The surface covered by the nanobody ran along a helix bearing both charged and nonpolar side chains, with an aromatic loop at one end and a second helix and a strand alongside. It belonged to a RelE/ParE family toxin from a type II toxin-antitoxin system of Atopobiaceae.

Target sequence: MACEVVVTDEAKEDLDAAVLYLTESLGVPAAAGDLLDAFDGFVAKVEAFPLMYPTARESRLARLGYRKAALEGYLALYRVKGEKVYVAHVFHQSQDYARLV

Starting nanobody: QVQLVESGGGLVQAGGSLRLSCAASGRISKGDLLGWYRQAPGKQRELVAAIDRDGMAGYGDFVKGRFTISRGNAKNTVYLQMNSLSVEDTAVYYCAAIVPPSYGRYSPTTRSYVYWGQGTQVTVSS

Backbone model:
Amino acid sequence: MACEVVVTDEAKEDLDAAVLYLTESLGVPAAAGDLLDAFDGFVAKVEAFPLMYPTARESRLARLGYRKAALEGYLALYRVKGEKVYVAHVFHQSQDYARLV
Amino acid sequence: QVQLVESGGGLVQAGGSLRLSCAASGRISKGDLLGWYRQAPGKQRELVAAIDRDGMAGYGDFVKGRFTISRGNAKNTVYLQMNSLSVEDTAVYYCAAIVPPSYGRYSPTTRSYVYWGQGTQVTVSS
């Protein structure tokens, strides 16, 4: 059964910041495009298969119910609640994201 | 516009195997999934399997390891290998392209759009 995917305002802001960083600071607009395509694909996948990605291995994130999806050097953290998927954060893989949540 | 052409359906005995093929053409973006849905008479269409450009695949719970989706990247061709078929697998199988909304259009009510082929009949006899 397909789930409704809710991309939170925080996750939208995270994604916008990543795109801006890639385009303006690093000067690699192709990588920003790749990230956006990966994000779109991630949304389609969790809409179809909410449990497709594994539970986060970090103990704090796992206790909060987060699952983790890799996105072209970034990652998305999401949770499944009922028939909805909540995309809560987008972090660069090098960030200490377990402490930032 | 996306066009999807299925082949490989037919009649098979229970316990047997079939391989479905789909040729996808038109604009298919990196974020799109290719996959298979099925519809038995009197039932709703249900997702069987889907796969992304990198080969990451998902399956409906009823598949239970019996089916495998794969793709030929250079040809935008997707395959469904169906093993250990039972009468309950009898359905029209549709190739599908699953297209998410573009970034900036997501909302609580926004969902992916699905393009369908014409379907191919799979009939499993007991």
């Amino acid at each position: 059964m397909a789930c409704e995917v809710v991309v939170t305002d925080e996750a939208k802001e995270d994604l916008d910041a990543a795109v801006l960083y890639l385009t303006e600071s690093l000067g690699v607009p192709a990588a920003a495009g790749d990230l956006l395509d990966a994000f779109d694909g991630f949304v389609a996948k969790v809409e179809a298969f909410p449990l497709m990605y594994p539970t986060a291995r970090e103990s704090r994130l796992a206790r909060l119910g987060y699952r983790k999806a890799a996105l072209e050097g970034y990652l998305a953290l999401y949770r499944v609640k009922g028939e909805k998927v909540y995309v809560a954060h987008v972090f660069h893989q090098s960030q200490d994201y377990a402490r930032l949540v | 516009q996306v066009q999807l052409v299925e082949s490989g359906g037919g009649l098979v005995q229970a316990g047997g195997s079939l391989r479905l093929s789909c040729a996808a053409s038109g604009r298919i973006s990196k974020g799109d999934l290719l996959g298979w849905y099925r519809q038995a008479p009197g039932k709703q269409r249900e997702l069987v399997a889907a796969i992304d450009r990198d080969g990451m695949a998902g399956y409906g719970d009823f598949v239970k390891g019996r089916f495998t989706i794969s793709r030929g990247n250079a040809k935008n061709t997707v395959y469904l290998q169906m093993n250990s078929l039972s009468v309950e697998d009898t359905a029209v199988y549709y190739c599908a392209a699953i297209v998410p909304p573009s970034y900036g259009r997501y909302s609580p009510t926004t969902r992916s759009y699905v393009y369908w082929g014409q379907g191919t009949q799979v009939t499993v006899s007991s």

Nothing was measured experimentally; all structures and binding effects were computational predictions. Numbering ran sequentially along each chain rather than by an antibody scheme. Every mutation was made in the binder, on the best design so far, called the template.

The first variant changed methionine 56 to phenylalanine in CDR2, where the methionine rested against target Met52 and Tyr53. It was predicted to associate far less readily than the template. The ring met the same two residues, so it may have fitted them less well than a flexible chain.

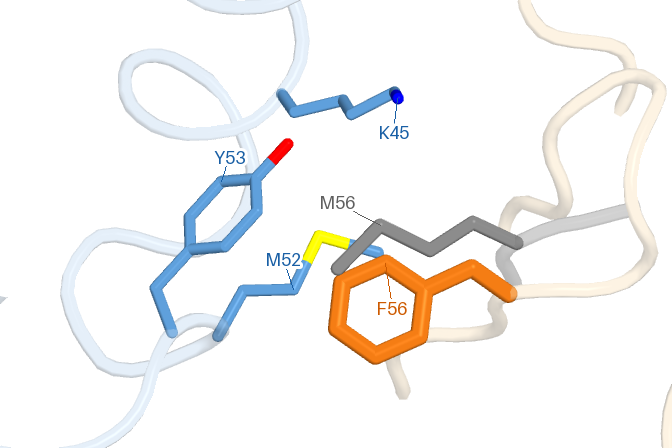
Methionine 56 (gray) to phenylalanine (orange), with target Lys45, Met52 and Tyr53 (blue). Throughout, dashed lines are the polar contacts of just the one model drawn; the text counts only contacts that most of the models share.

Lysine 30 to tyrosine replaced a CDR1 residue that grazed target Asp34 and Asp37. What this did, basically, was reduce predicted binding. Tyrosine held no stable contact, and an attraction between lysine and the acidic patch was probably lost.

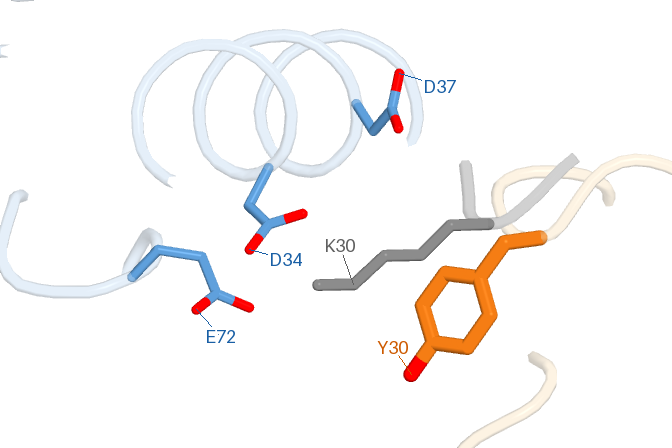
Lysine 30 to tyrosine, with target Asp34, Asp37 and Glu72.

Proline 100 to aspartate altered a CDR3 residue lying against target Asp40 and Ala44. The computed result: a far worse binder. No reliable pose emerged. Losing the ring may have loosened the loop, with repulsion from target Asp40 a possible added cost.

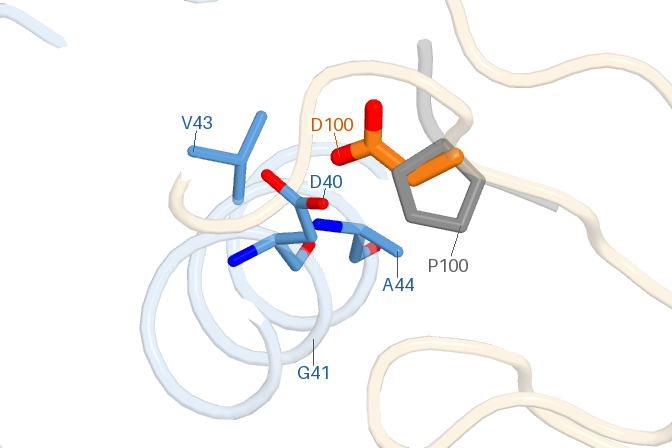
Proline 100 to aspartate, overlaid on the template's pose, with target Asp40 and Ala44.

Leucine 33 to tryptophan enlarged a CDR1 side chain seated on target Ala44 and Lys45. With this mutation, predicted affinity fell sharply. The binder could not be placed with confidence, perhaps because the indole was too bulky to lie against the helix.

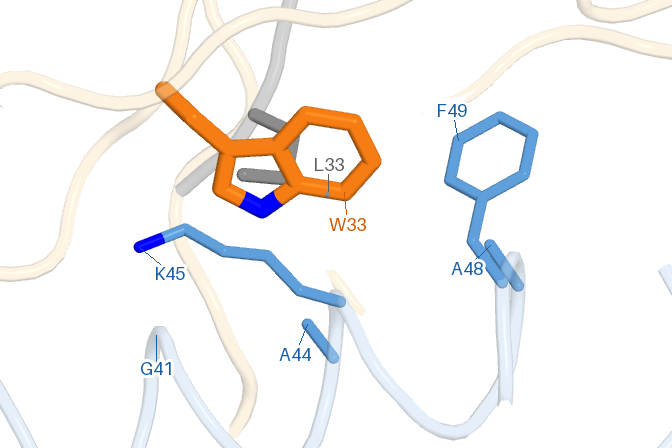
Leucine 33 to tryptophan, with target Ala44, Lys45 and Phe49.

Glycine 58 to glutamine added a side chain where CDR2 skimmed target Phe49 and Met52. The prediction marked it as probably a far worse binder. Its pose was uncertain, and the close approach may have left no room for glutamine.

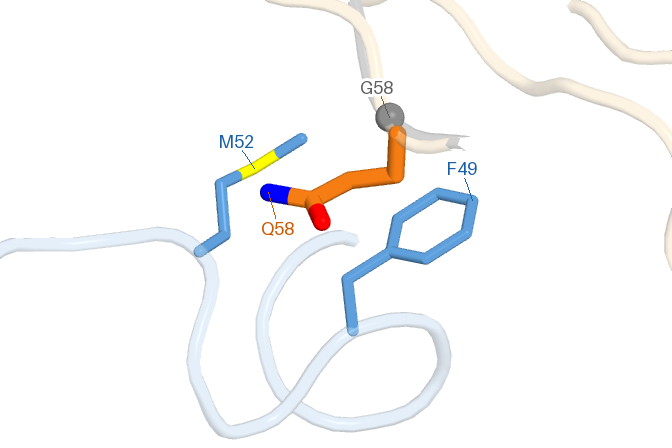
Glycine 58 to glutamine, overlaid on the template's pose, with target Phe49 and Met52.

Proline 100 to phenylalanine put an aromatic group at the contact with target Asp40 and Ala44. The modelled variant associated much less readily than the template. It had no dependable pose, suggesting that hydrophobicity could not substitute for proline's compact shape.

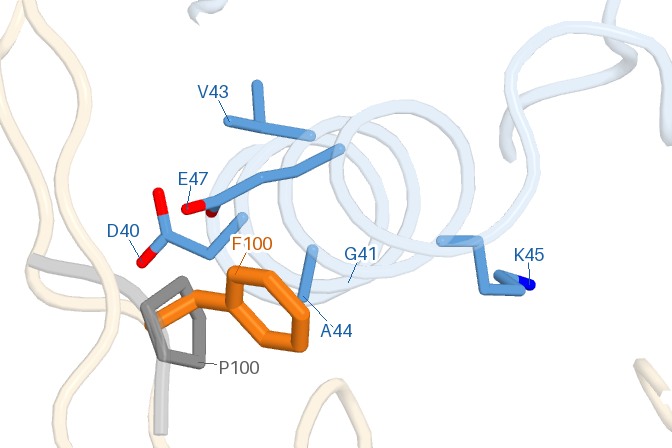
Proline 100 to phenylalanine, overlaid on the template's pose, with target Asp40, Val43 and Ala44.

Methionine 56 to glutamine made the residue against target Met52 and Tyr53 polar. Its effect was to reduce predicted binding greatly. Glutamine kept both contacts and hydrogen-bonded to the Met52 backbone, but binder Tyr103 lost its backbone hydrogen bond to target Asp40. The site seemed to prefer a chain both flexible and nonpolar.

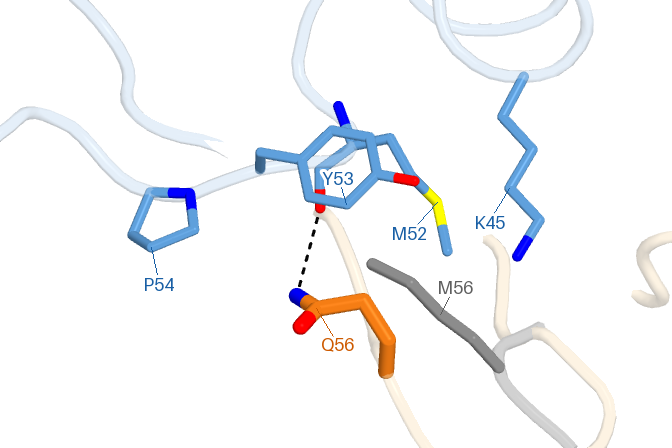
Methionine 56 to glutamine, with target Met52, Tyr53 and Pro54.

Tyrosine 103 to lysine replaced a CDR3 residue that leaned on target Leu15, hydrogen-bonded to the target's Lys12 backbone and bonded through its own backbone to target Asp40. The prediction: a much worse binder. No trustworthy pose remained, so the ring had probably helped anchor the loop.

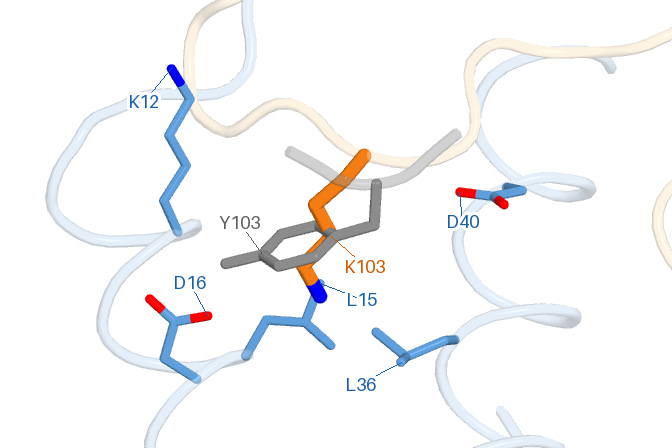
Tyrosine 103 to lysine, overlaid on the template's pose, with target Lys12, Leu15 and Asp40.

Proline 101 to tyrosine changed a CDR3 residue that only brushed target Asp40. When the binder carried it, computed affinity dropped steeply. The pose was unresolved. So slight a contact could not explain the loss, which hinted that proline shaped the loop.

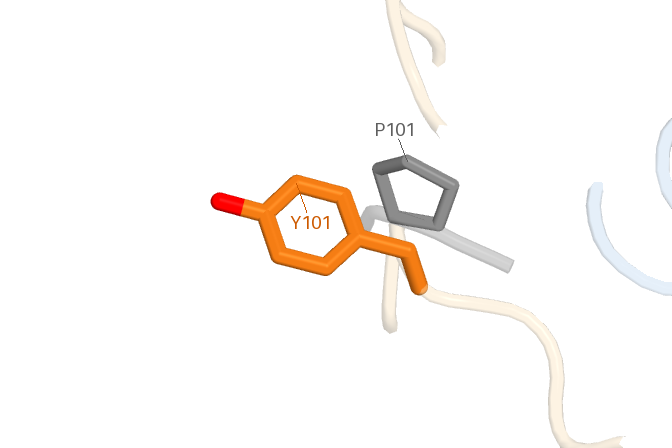
Proline 101 to tyrosine, with no target residue close enough to draw.

Proline 101 to lysine brought a positive charge to that same glancing contact with target Asp40. It was modelled as probably a far worse binder. Lysine reached Asp40 only marginally, and binder Leu33 lost its packing against target Ala44, again consistent with a structural role for proline.

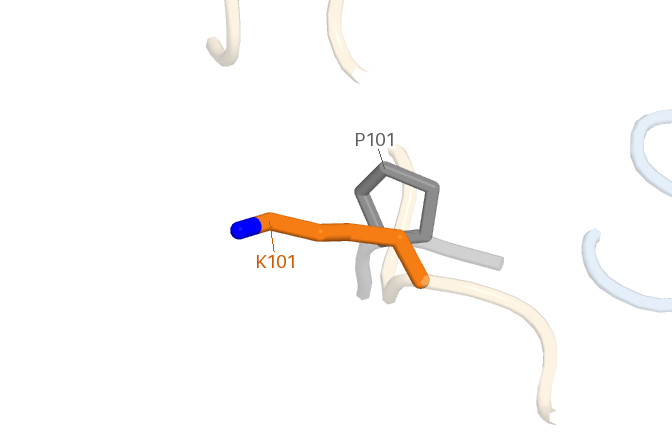
Proline 101 to lysine, with no target residue in drawing range.

Leucine 33 to glutamate introduced an acid where leucine lay on target Ala44 and Lys45. This variant was expected to associate far less readily than the template. It found no reliable placement. Any attraction to Lys45 apparently failed to repay the lost nonpolar packing.

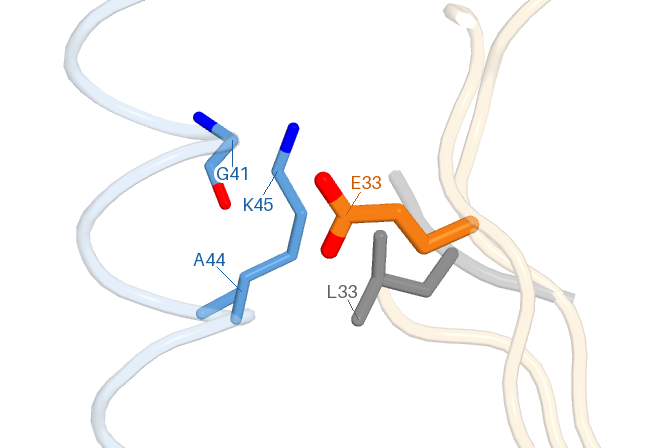
Leucine 33 to glutamate, overlaid on the template's pose, with target Gly41, Ala44 and Lys45.

Proline 100 to glutamine swapped the ring against target Asp40 and Ala44 for a neutral, polar chain. This cut predicted binding severely. The pose was again uncertain. With acidic, aromatic and amide replacements all disfavored, proline's small, rigid ring seemed to be what mattered.

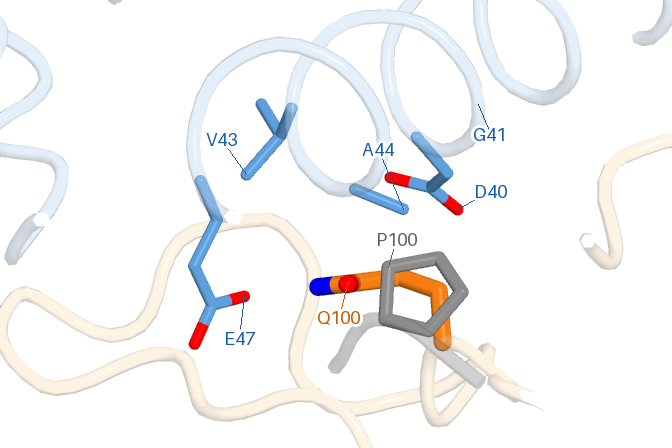
Proline 100 to glutamine, with target Asp40, Val43 and Ala44.

Serine 102 to lysine and proline 108 to serine came together in CDR3. Ser102 had grazed target Asp40, while Pro108 had no lasting contact. The computed result: a better binder, which became the template. Lys102 still only grazed Asp40, and Ser108 brushed target Val5, Val6 and Val7. Nearby, the backbone of binder Ser107 gained a hydrogen bond to target Lys12, binder Thr109 settled against target Glu4, and binder Thr110 paired backbones with target Val5. Removing proline may have let the loop align with the strand, though neither mutation was tested alone.

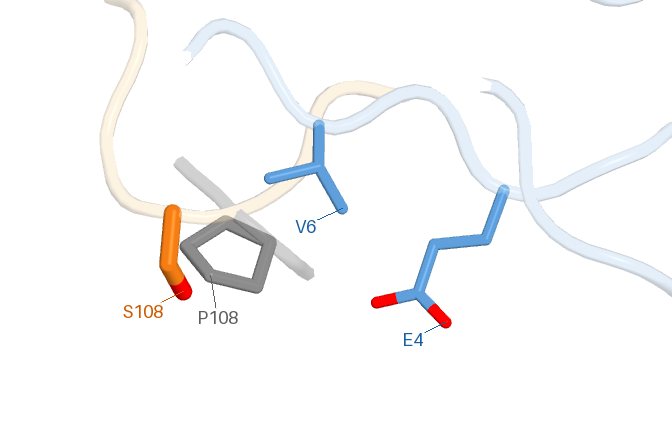
Proline 108 to serine, with target Glu4 and Val6.

Tyrosine 103 to leucine removed a ring that now sat among target Leu15, Asp16, Leu36 and Phe39, on a residue hydrogen-bonded to Asp16 as well as its earlier partners. With leucine there, predicted affinity fell. Only faint contacts with target Leu15 and Asp40 remained, suggesting that the pocket needed tyrosine's reach and hydroxyl.

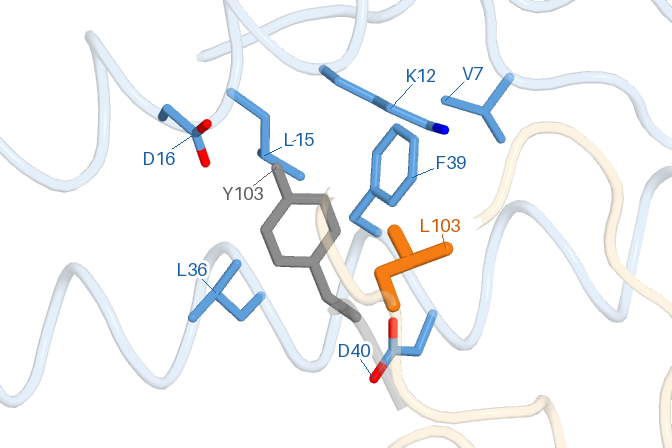
Tyrosine 103 to leucine, with target Leu15, Asp16, Leu36 and Phe39.

Leucine 33 to tyrosine placed a phenol at the contact with target Ala44 and Lys45. The prediction read: probably a far worse binder. Tyrosine kept only Lys45, and the pose shifted. Binder Lys30 gained a salt bridge to target Glu72, but binder Leu47 left target Ala48, and binder Tyr103 lost its hold on target Lys12 and Leu15. The larger side chain had probably displaced the nanobody.

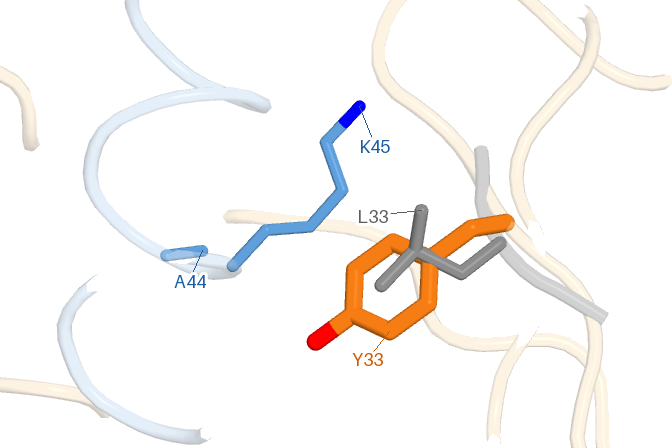
Leucine 33 to tyrosine, with the template overlaid on the variant's pose beside target Ala44 and Lys45.

Alanine 50 to valine in CDR2 was paired with serine 112 to threonine in CDR3. Ala50 had rested on target Phe49, and Ser112 had hydrogen-bonded to target Glu47 through both backbone and side chain. The variant was predicted to associate much less readily than the template. No convincing pose was found. Branching may have crowded either site, but the two effects could not be separated.

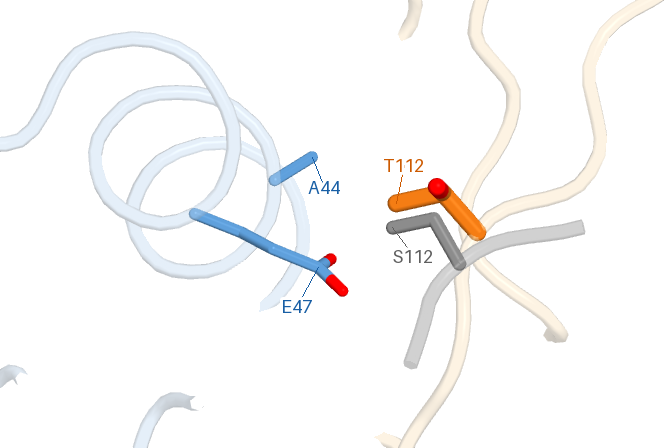
Serine 112 to threonine, with target Ala44 and Glu47.

Glycine 31 to serine added a small polar group where CDR1 skimmed target Asp37, Asp40, Gly41 and Ala44. What this did was boost predicted binding, and the mutation was carried forward. Serine hydrogen-bonded to the Asp37 backbone and nestled against Asp40, apparently filling a small gap beside the helix.

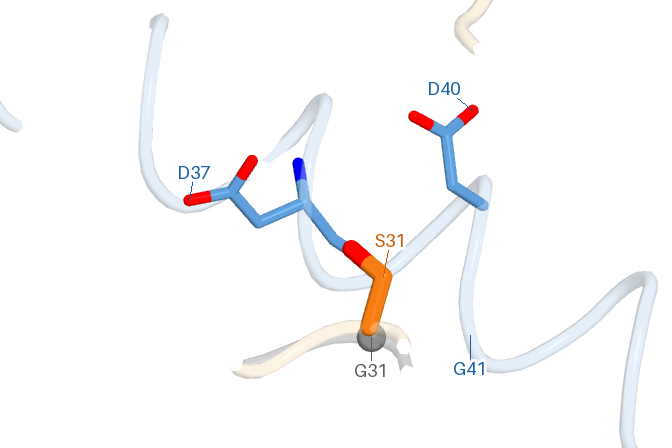
Glycine 31 to serine, with target Asp37, Asp40 and Gly41.

Arginine 111 to lysine changed a CDR3 residue that lay against target Glu4 in a salt bridge. The computed result: essentially no change in binding, so the template kept arginine. Lysine merely brushed target Glu47, suggesting that the bridge had contributed little or that a nearby positive charge sufficed.

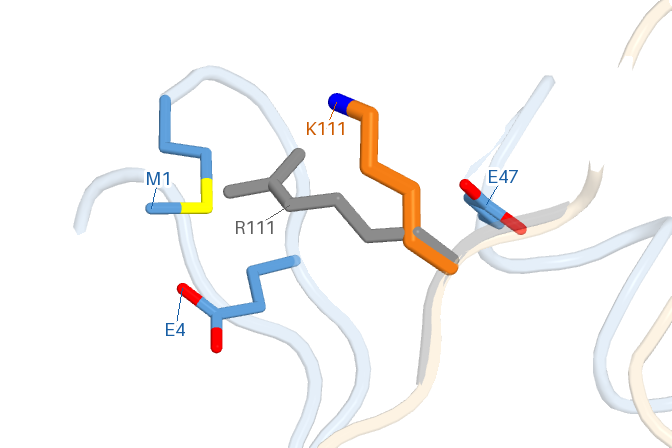
Arginine 111 to lysine, with target Met1, Glu4 and Glu47.

Threonine 110 to valine exchanged a hydroxyl for a methyl in CDR3, where threonine paired backbones with target Val5 and touched target Val43. With valine there, predicted affinity rose, and the variant became the template. Valine kept both contacts and added packing against Val5, while binder Ser108 gained a hydrogen bond to target Lys12. A nonpolar side chain of the same shape probably suited the two target valines better.

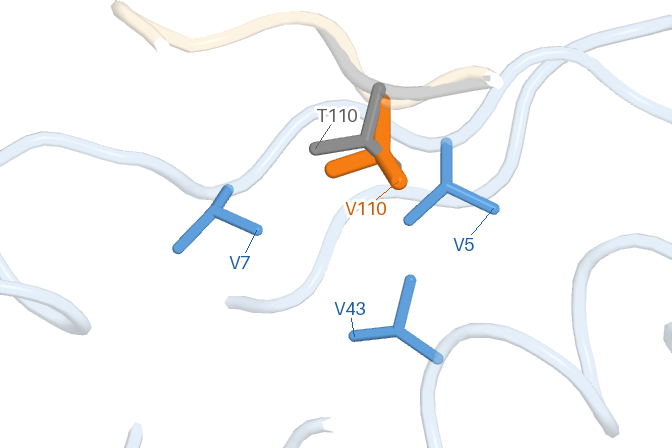
Threonine 110 to valine, with target Val5, Val7 and Val43.

That template was the best design overall, with a confidently modelled interface and far better predicted binding than the start. It carried glycine 31 to serine, serine 102 to lysine, proline 108 to serine and threonine 110 to valine.

Final nanobody: QVQLVESGGGLVQAGGSLRLSCAASGRISKSDLLGWYRQAPGKQRELVAAIDRDGMAGYGDFVKGRFTISRGNAKNTVYLQMNSLSVEDTAVYYCAAIVPPKYGRYSSTVRSYVYWGQGTQVTVSS

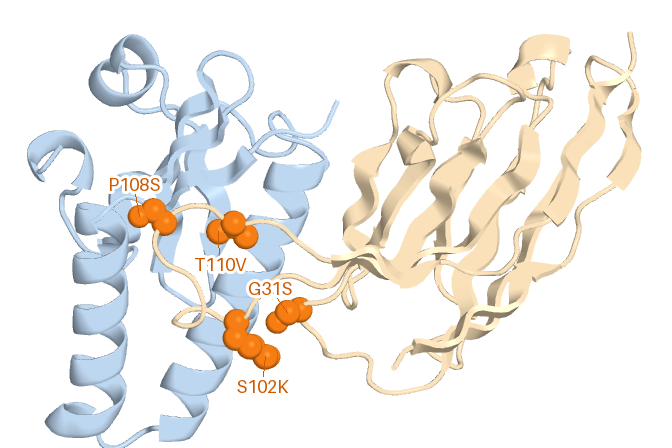
The final complex, with the target pale blue, the binder pale orange and side chains that differ from the start as orange spheres.

Along the target's main helix, the predictions favored a close fit from modest binder side chains: a small hydrogen-bonding residue at 31, leucine at 33 and prolines at 100 and 101, with a positive charge at 30 facing target Asp34 and Asp37. At the aromatic loop they favored flexible, nonpolar methionine at binder position 56 and glycine at 58, while binder Leu47 and Ala50 covered target Phe49. Binder Asp52 and Ser112 supplied polar links to target Lys45 and Glu47, respectively.

In CDR3, they favored tyrosine at 103 for the pocket between the helices, and a backbone able to pair with the target strand at 108 and 110, with a nonpolar, branched side chain at 110. The changes to avoid were aromatic or polar replacements at 33 and 56, a long side chain at 58, added branching at 50 and 112 together, and loss of binder Pro100, Pro101 or Tyr103.